# A nanobody against the small subunit of 3-isopropylmalate dehydratase

Target, the small subunit of a bacterial 3-isopropylmalate dehydratase: MTATPAVPSESTPISGRSWKLGHDIDTDQIIPSQYLVLGSLTQMATHCLETQRTDFAAQCQPGDIVVAGRNFGCGSSREQAPVVLKTLGVGAIVALGYARIFARNAINNALPVIVLPEAEDIPDGHRLSIVLAAGVLNDLDNGRTWKFEPITGLPGKILEAGGLINYLRAEQSA

Starting nanobody (VHH, 113 residues): DVQLVESGGGLVQPGGSLRLSCAASESTLSPYSMAWYRQGPGEQRELVAVILTTGATGYADSVKGRFTISRDNAKNMVYLLMSNLRPEDTAVYYCNRLRGSPWGQGTQVTVSS

Computed backbone of the complex, before any changes:
Amino acid sequence: MTATPAVPSESTPISGRSWKLGHDIDTDQIIPSQYLVLGSLTQMATHCLETQRTDFAAQCQPGDIVVAGRNFGCGSSREQAPVVLKTLGVGAIVALGYARIFARNAINNALPVIVLPEAEDIPDGHRLSIVLAAGVLNDLDNGRTWKFEPITGLPGKILEAGGLINYLRAEQSA
Amino acid sequence: DVQLVESGGGLVQPGGSLRLSCAASESTLSPYSMAWYRQGPGEQRELVAVILTTGATGYADSVKGRFTISRDNAKNMVYLLMSNLRPEDTAVYYCNRLRGSPWGQGTQVTVSS
């Protein structure tokens, strides 16, 4: 039997190390406006969170998880903010809360945004495992487990499709 | 500390090609986004190419379409393939972890018109 191309499984956990940030991280702190003129998304991404975690763009691994406080993604509604995070391989964001437009742009670009009231309890640098459909976040380094509200409805369908464009294409083909 | 050694530079005619290499010993490069920088005469060092841990690549507008960054994690190497070289590409080229230090000695590329 030949190997089938990988298809994302709904039950496959998002796994990576936590990158802990503070409260009120705005879109300029995520991607400073001076870099929006760079010619490529990858070049923009090298400056992601540079004032908050200077090592972020250099060391972020596919699947790593941003952990933040309240009001993540406030300020400008530029789509570049969630997109540069996705470009660096961020698997999910876990925060106390999000600016509404940021959260919509993140979902549209297939970046899960999780609301967790206990986000401040997650230590920096710990390996996390997130099962989106089950609403479960595990800290693999200390054994703690948290529950969160699963992302359902249209946002959930958009995430399952791999973003808004993919979702719309699948709807046209069905 | 990571010691990075750049090589592959030289004198080349306009339109020519060179392949730069970045070797590291004693340290693994795979956990890092890696970049090539260059510094021309009297200029500030500038980022010309980057390869992220995801494998995504990015280029300065001045080199896009002509330069290709790649990496071989098994050999612990990073490369810059430069084609269609121009006199303004004349510089000392450096590799490093993205925003890393210290800098190596670099490798000189001279494009003689």

The site comprised the target's helical residues T42, Q43, A45–H47, E50, A57–Q59, T87 and L88, together with loop residues L38–S40, T54, C60–P62 and G89. Residues are numbered sequentially along each chain, without an antibody numbering scheme. All structures and binding effects here are model predictions, and experiments might show something different.

In the starting model, the binder's CDR1 (P31, Y32 and S33) lay along target A57–Q61. CDR2 reached from target T42 and T46 across to T87, L88, C60 and Q61. In CDR3, L98 rested against target T46, A57 and A58, beside the polar contacts of R99. Each variant was made from the running best and compared with it, and every replacement refers to the binder.

## The CDR loops around target T46 and A57–Q61

The variant P31->D + T53->P + L98->I scored far below the starting design. It had no reliable pose, so its contacts could not be read. Originally, the backbone of binder P31 hydrogen-bonded to target Q61, binder T53 hydrogen-bonded to the backbone of target C60, and binder L98 filled the space by target T46, A57 and A58. Proline has neither a hydroxyl nor a backbone NH to donate, and isoleucine branches closer to the backbone than leucine. Either could have mattered, but the three replacements were not separated.

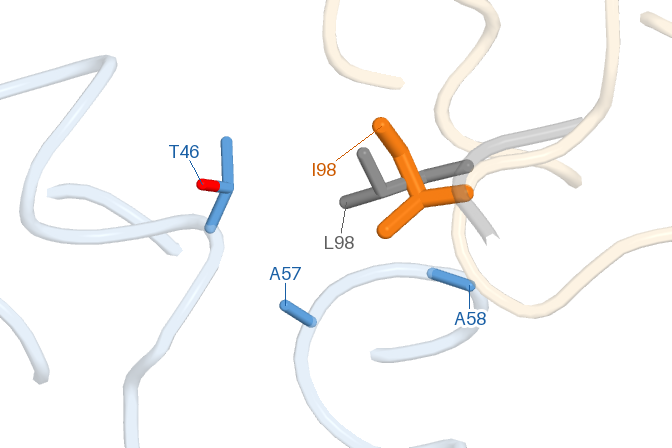
L98->I laid onto the earlier pose near target T46, A57 and A58, with the old side chain gray, the new one orange and target residues blue. In every panel, a dashed line is a polar contact in that particular model; some don't hold up in repeat predictions, and the text doesn't count them.

With G58->S, the modelled interaction was essentially unchanged. This CDR2 glycine had only grazed target S40, T42 and Q43, whereas serine sat against T42 and Q43. However, binder T57 lost its backbone hydrogen bond to target T42, so the gain and the loss may have cancelled. The starting design remained the running best.

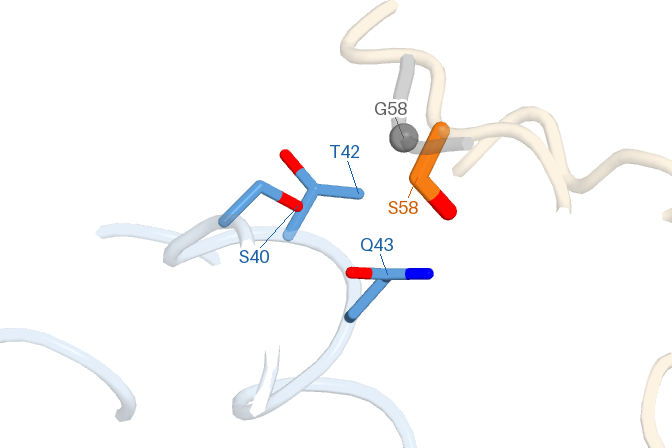
G58->S beside target S40, T42 and Q43.

Combining V50->Y + Y59->S + L98->F made the modelled interaction much weaker. Binder V50 and L98 had both leaned on target T46, while binder Y59 lay at the fringe near target S40 and Q43. No dependable pose emerged. Two aromatic rings may have crowded the surface around T46, although the loss of the tyrosine at 59 could also have contributed.

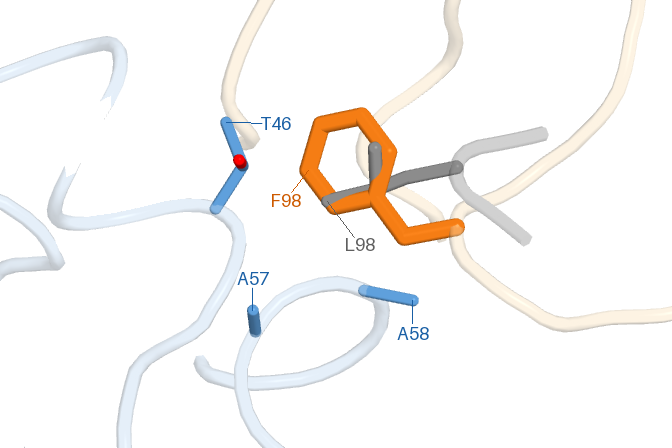
L98->F with target T46, A57 and A58.

T54->I + L98->G + R99->D also fell far below the running best, and the variant could not be placed with confidence. Binder T54 had touched target L88. Binder R99 had hydrogen-bonded to target H47 and the T46 backbone and formed a salt bridge with target E50. Aspartate would bring a like charge toward that glutamate, while glycine would remove the leucine's packing altogether. Both are plausible costs, but their shares are unknown.

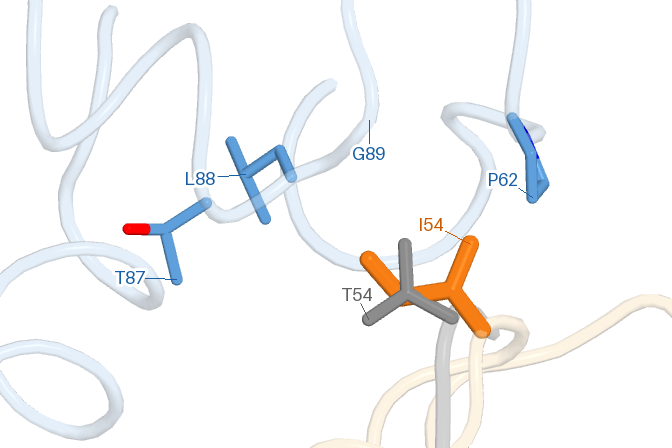
T54->I laid onto the earlier pose, near target P62, T87, L88 and G89.

On its own, L98->M weakened the modelled interaction. The leucine had bridged target T46, A57 and A58, and the methionine variant yielded no trustworthy pose. Methionine is also hydrophobic and of similar size, but it is unbranched and more flexible. The result suggested that this patch is sensitive to side-chain shape as well as hydrophobicity.

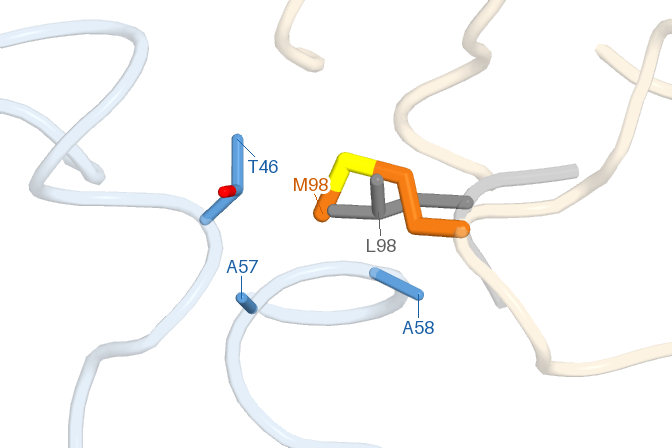
L98->M with target T46, A57 and A58.

For P31->N + Y32->W + T53->H, the score was far below that of the running best. All three original residues had met one short stretch of the target: P31 and T53 at target Q61, T53 also at C60, and Y32 at Q59. The larger rings of tryptophan and histidine may have fitted poorly there, but the pose was too uncertain to show this.

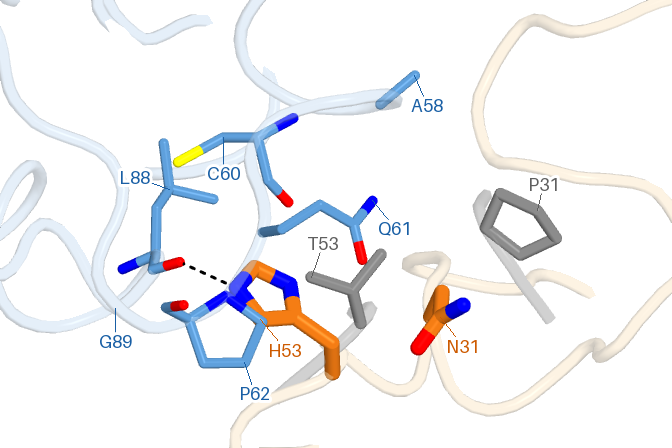
T53->H and P31->N near target A58, C60, Q61, P62 and L88.

## CDR1, CDR2 and the surface beside target T42

The modelled interaction became stronger with S33->T + T57->H + Y59->D, and this variant became the running best. Binder T33, like the serine, hydrogen-bonded to the backbone of target A57, packed against target A58 and shared a backbone-to-backbone hydrogen bond with it. Threonine keeps the hydroxyl and adds a methyl group, a natural match for a site offering both backbone partners and an alanine. Binder H57 retained the backbone bond to target T42, and D59 stayed at the fringe.

The new contacts appeared elsewhere: binder V50 now reached target T42, and framework D61 hydrogen-bonded to the backbone of target G39. A small adjustment in how the binder sat may explain the gain, which could not be assigned to any one replacement.

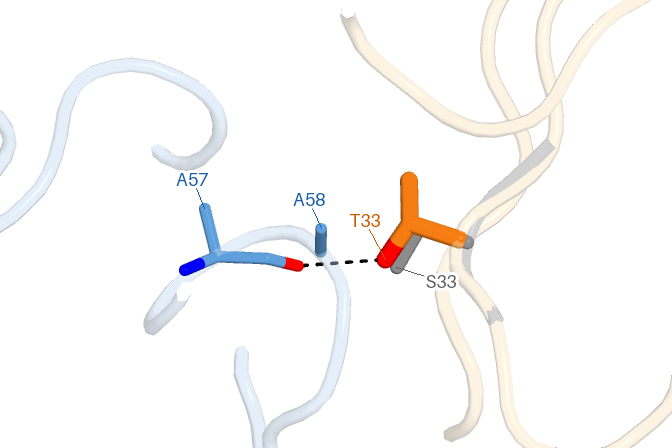
S33->T beside target A57 and A58.

The single replacement L52->N scored far below this new running best. The CDR2 leucine had lain against target T42, T87 and L88, and without it no convincing pose was found. Asparagine is not much smaller, but its amide needs hydrogen-bond partners. It was probably a poor substitute against a leucine and the methyl-bearing side chains of two threonines.

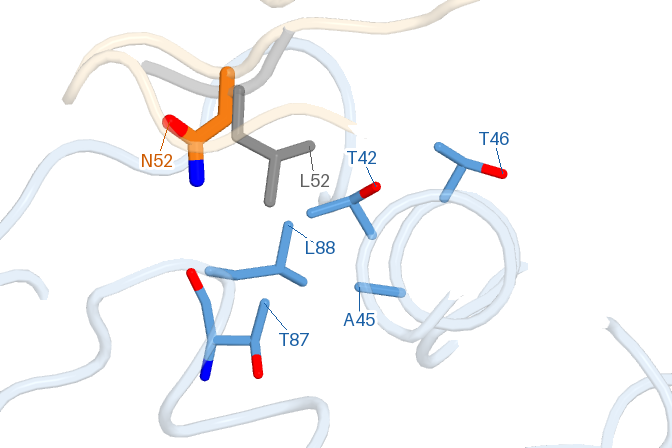
L52->N laid onto the earlier pose, among target T42, A45, T46, T87 and L88.

Y32->L + T53->H + R99->T left the modelled interaction much weaker and the pose unresolved. It replaced the ring resting on target Q59, the threonine bonded to target C60, and the arginine, whose hydrogen bond in the running best was to the backbone of target T46. Threonine would probably be too short to span the same distance as arginine, though the other replacements may have been equally costly.

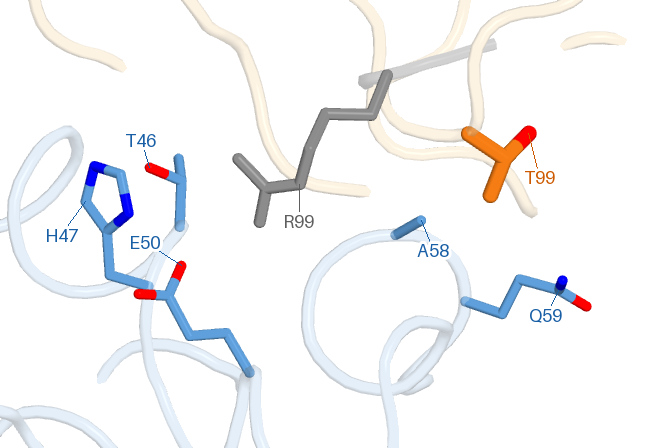
R99->T laid onto the earlier pose, near target T46, H47, E50, A58 and Q59.

A large drop in the modelled interaction followed P31->V + Y32->M + T54->V. In the running best, binder T54 both touched target L88 and hydrogen-bonded to the backbone of target T87. Valine has nearly the same shape but lacks the hydroxyl. With CDR1 also altered beside target Q59 and Q61, and no reliable pose to inspect, that difference remained only a possible cause.

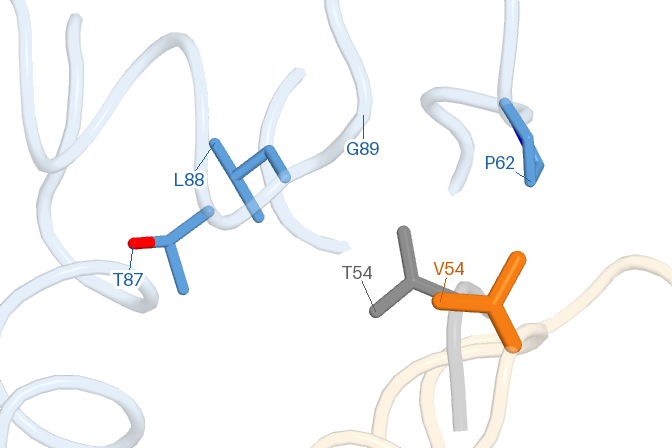
T54->V laid onto the earlier pose, near target P62, T87, L88 and G89.

The variant T53->M + D59->L + R99->T scored far lower than the running best. Binder D59 had made little contact, but T53 and R99 had hydrogen-bonded to the target backbone at C60 and T46, respectively. Disturbing both anchors at once could explain why the model did not settle on a pose.

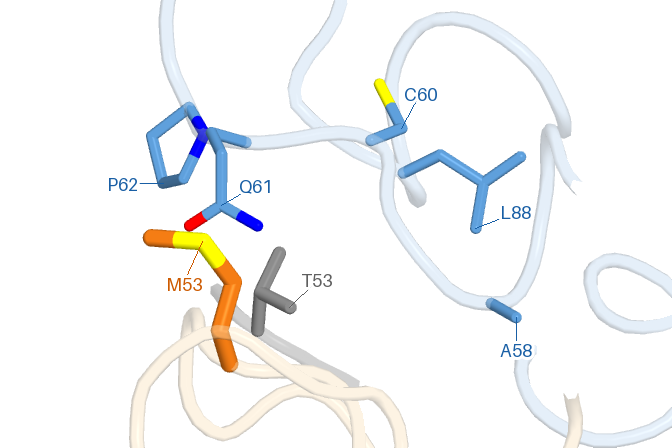
T53->M laid onto the earlier pose, near target A58, C60, Q61, P62 and L88.

## The contacts at target Q61, T87 and L88

P31->R strengthened the modelled interaction and was carried forward into the running best. Arginine made the same backbone hydrogen bond to target Q61 as proline had, so the contacts did not explain the gain. A backbone contact can survive a change of side chain, and this result showed that the earlier losses involving position 31 did not mean proline was required.

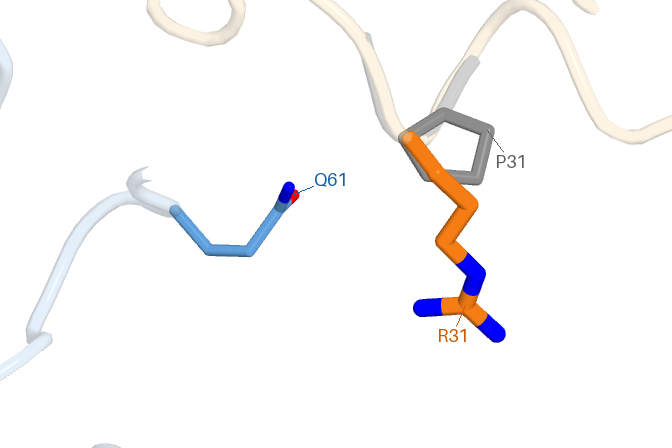
P31->R beside target Q61.

With L52->P, the modelled interaction weakened. Proline still met target T42 and L88 but no longer reached T87. Its ring is nonpolar, yet it is shorter than leucine and constrains the backbone. Taken with the asparagine result, this suggested that position 52 needs both hydrophobicity and enough reach to cover the patch.

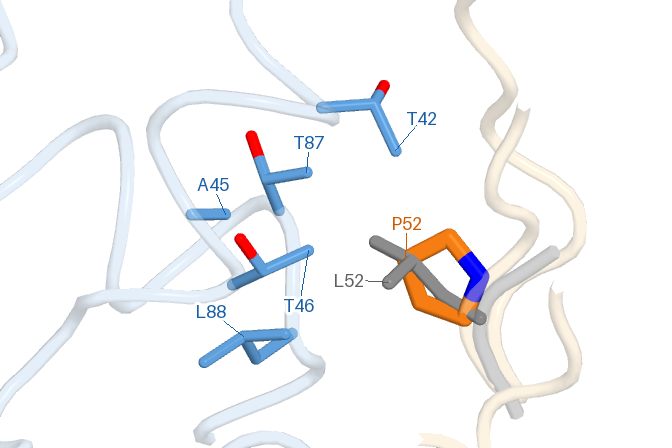
L52->P among target T42, A45, T46, T87 and L88.

T53->I scored below the running best. The binder adopted a different pose, in which isoleucine lay against target L41, E79, Q80 and V83 instead of C60 and Q61. Isoleucine keeps threonine's branching but has no hydroxyl, so the bond to target C60 may have helped to hold the original orientation. The new hydrophobic contacts evidently did not compensate.

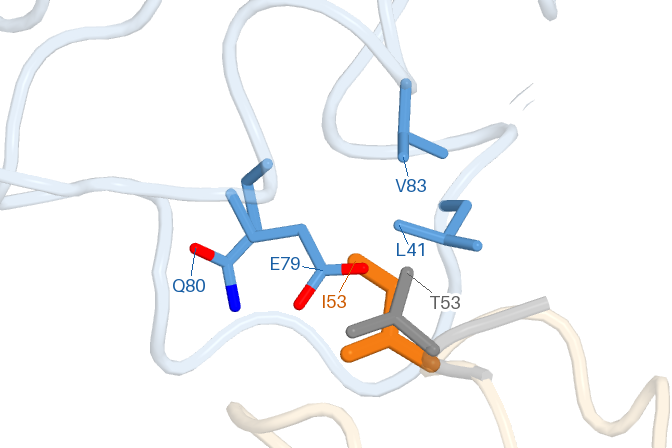
T53->I near target L41, E79, Q80 and V83, with the old binder laid onto the new pose.

Together, Y32->M + L52->I + R99->M made the modelled interaction far weaker. Binder M32 still met target Q59, and I52 kept all of the leucine's partners. Binder M99, however, lost the hydrogen bond to the target T46 backbone and only brushed target T54. Separately, the binder's own T54 came away from target L88. These losses offered a likely explanation without identifying one responsible replacement, and touching the same residues need not mean fitting them equally well.

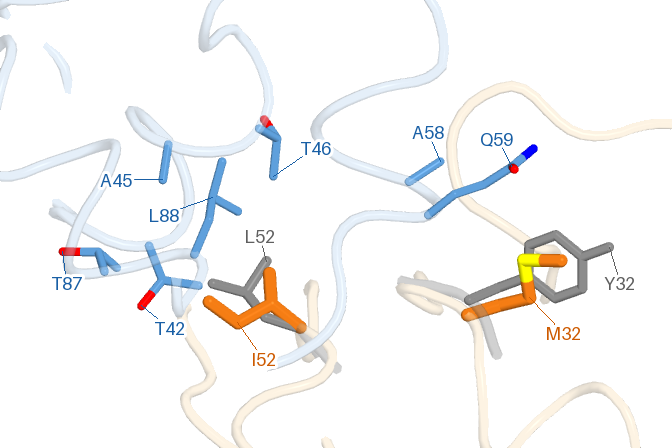
L52->I and Y32->M near target T42, A45, T46, A58, Q59, T87 and L88.

## The CDR2 flank and CDR3

Introducing G58->I gave a weaker modelled interaction. The glycine had scarcely reached target T42, whereas isoleucine packed against it, so added contact did not itself bring a benefit. A bulky, branched side chain may have strained the local backbone or disturbed the fit nearby.

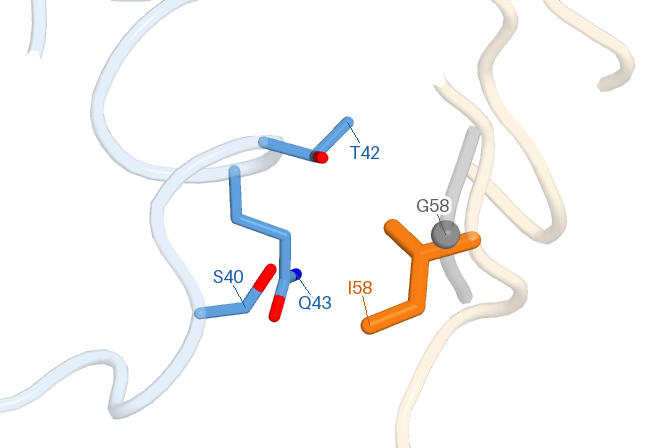
G58->I beside target S40, T42 and Q43.

G58->N likewise scored below the running best. The pose changed, and asparagine lay against target T46, where glycine had sat just off T42. Serine had been neutral here in the starting design, while both larger residues were unfavorable in the later one. This pattern suggested limited room at binder position 58.

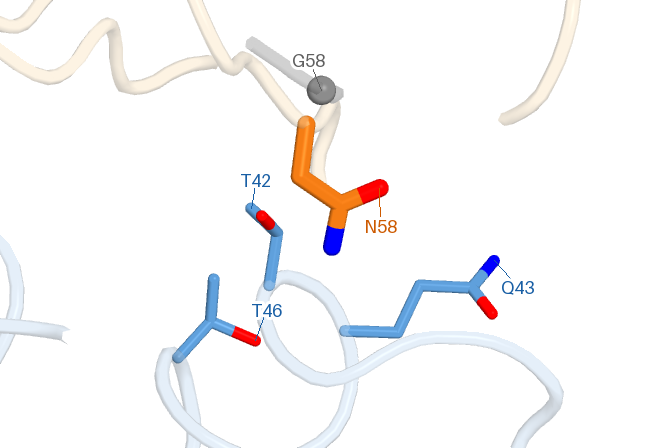
G58->N near target T42, Q43 and T46, with the old binder laid onto the new pose.

The modelled interaction was much weaker for T54->I + L98->W + R99->K, which had no credible pose. Binder T54 had rested on target L88, L98 on target T46, A57 and A58, and R99 had bonded to the T46 backbone. Tryptophan may have been too large for the leucine's place, and lysine keeps arginine's charge without its hydrogen-bonding geometry. The individual effects were not resolved.

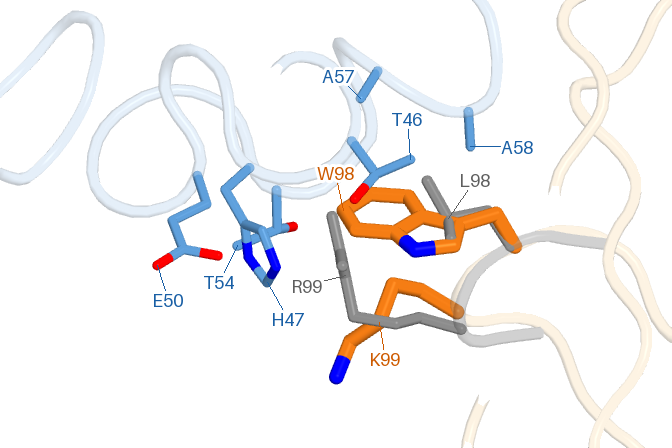
L98->W and R99->K laid onto the earlier pose, near target T46, H47, E50, T54, A57 and A58.

## The resulting interface

The best design overall carried P31->R + S33->T + T57->H + Y59->D. It scored far above the starting design, and its predicted interface was of moderate confidence.

Best design: DVQLVESGGGLVQPGGSLRLSCAASESTLSRYTMAWYRQGPGEQRELVAVILTTGAHGDADSVKGRFTISRDNAKNMVYLLMSNLRPEDTAVYYCNRLRGSPWGQGTQVTVSS

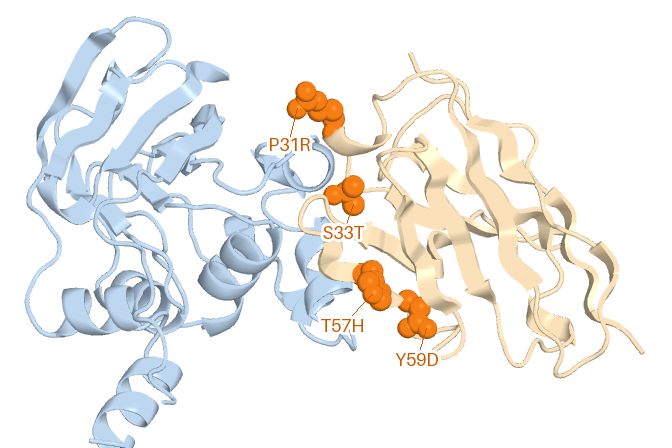
The whole final complex, with the target pale blue, the binder pale orange and the side chains that differ from the start as orange spheres.

The predictions favored a binder with closely fitting hydrophobic side chains surrounded by hydrogen bonds to the target backbone. Leucine was preferred at binder position 52, against target T42, T87 and L88, and at 98, against target T46, A57 and A58. Threonine was preferred at 53, where it bonded to target C60. Single replacements supported each of these choices.

The favored design also had a small hydroxyl-bearing residue at 33 for target A57 and A58, V50 against target T42 and T46, and framework D61 bonded to target G39. Y32, T54 and R99 are reasonable to keep for their contacts with target Q59, L88 and T46, respectively, although they were only ever replaced in combinations. Arginine scored above proline at 31, for reasons the contacts left open.

The predictions disfavored a polar or shortened side chain at binder position 52, loss of the hydroxyl at 53, a change of shape at 98, and residues larger than serine at 58.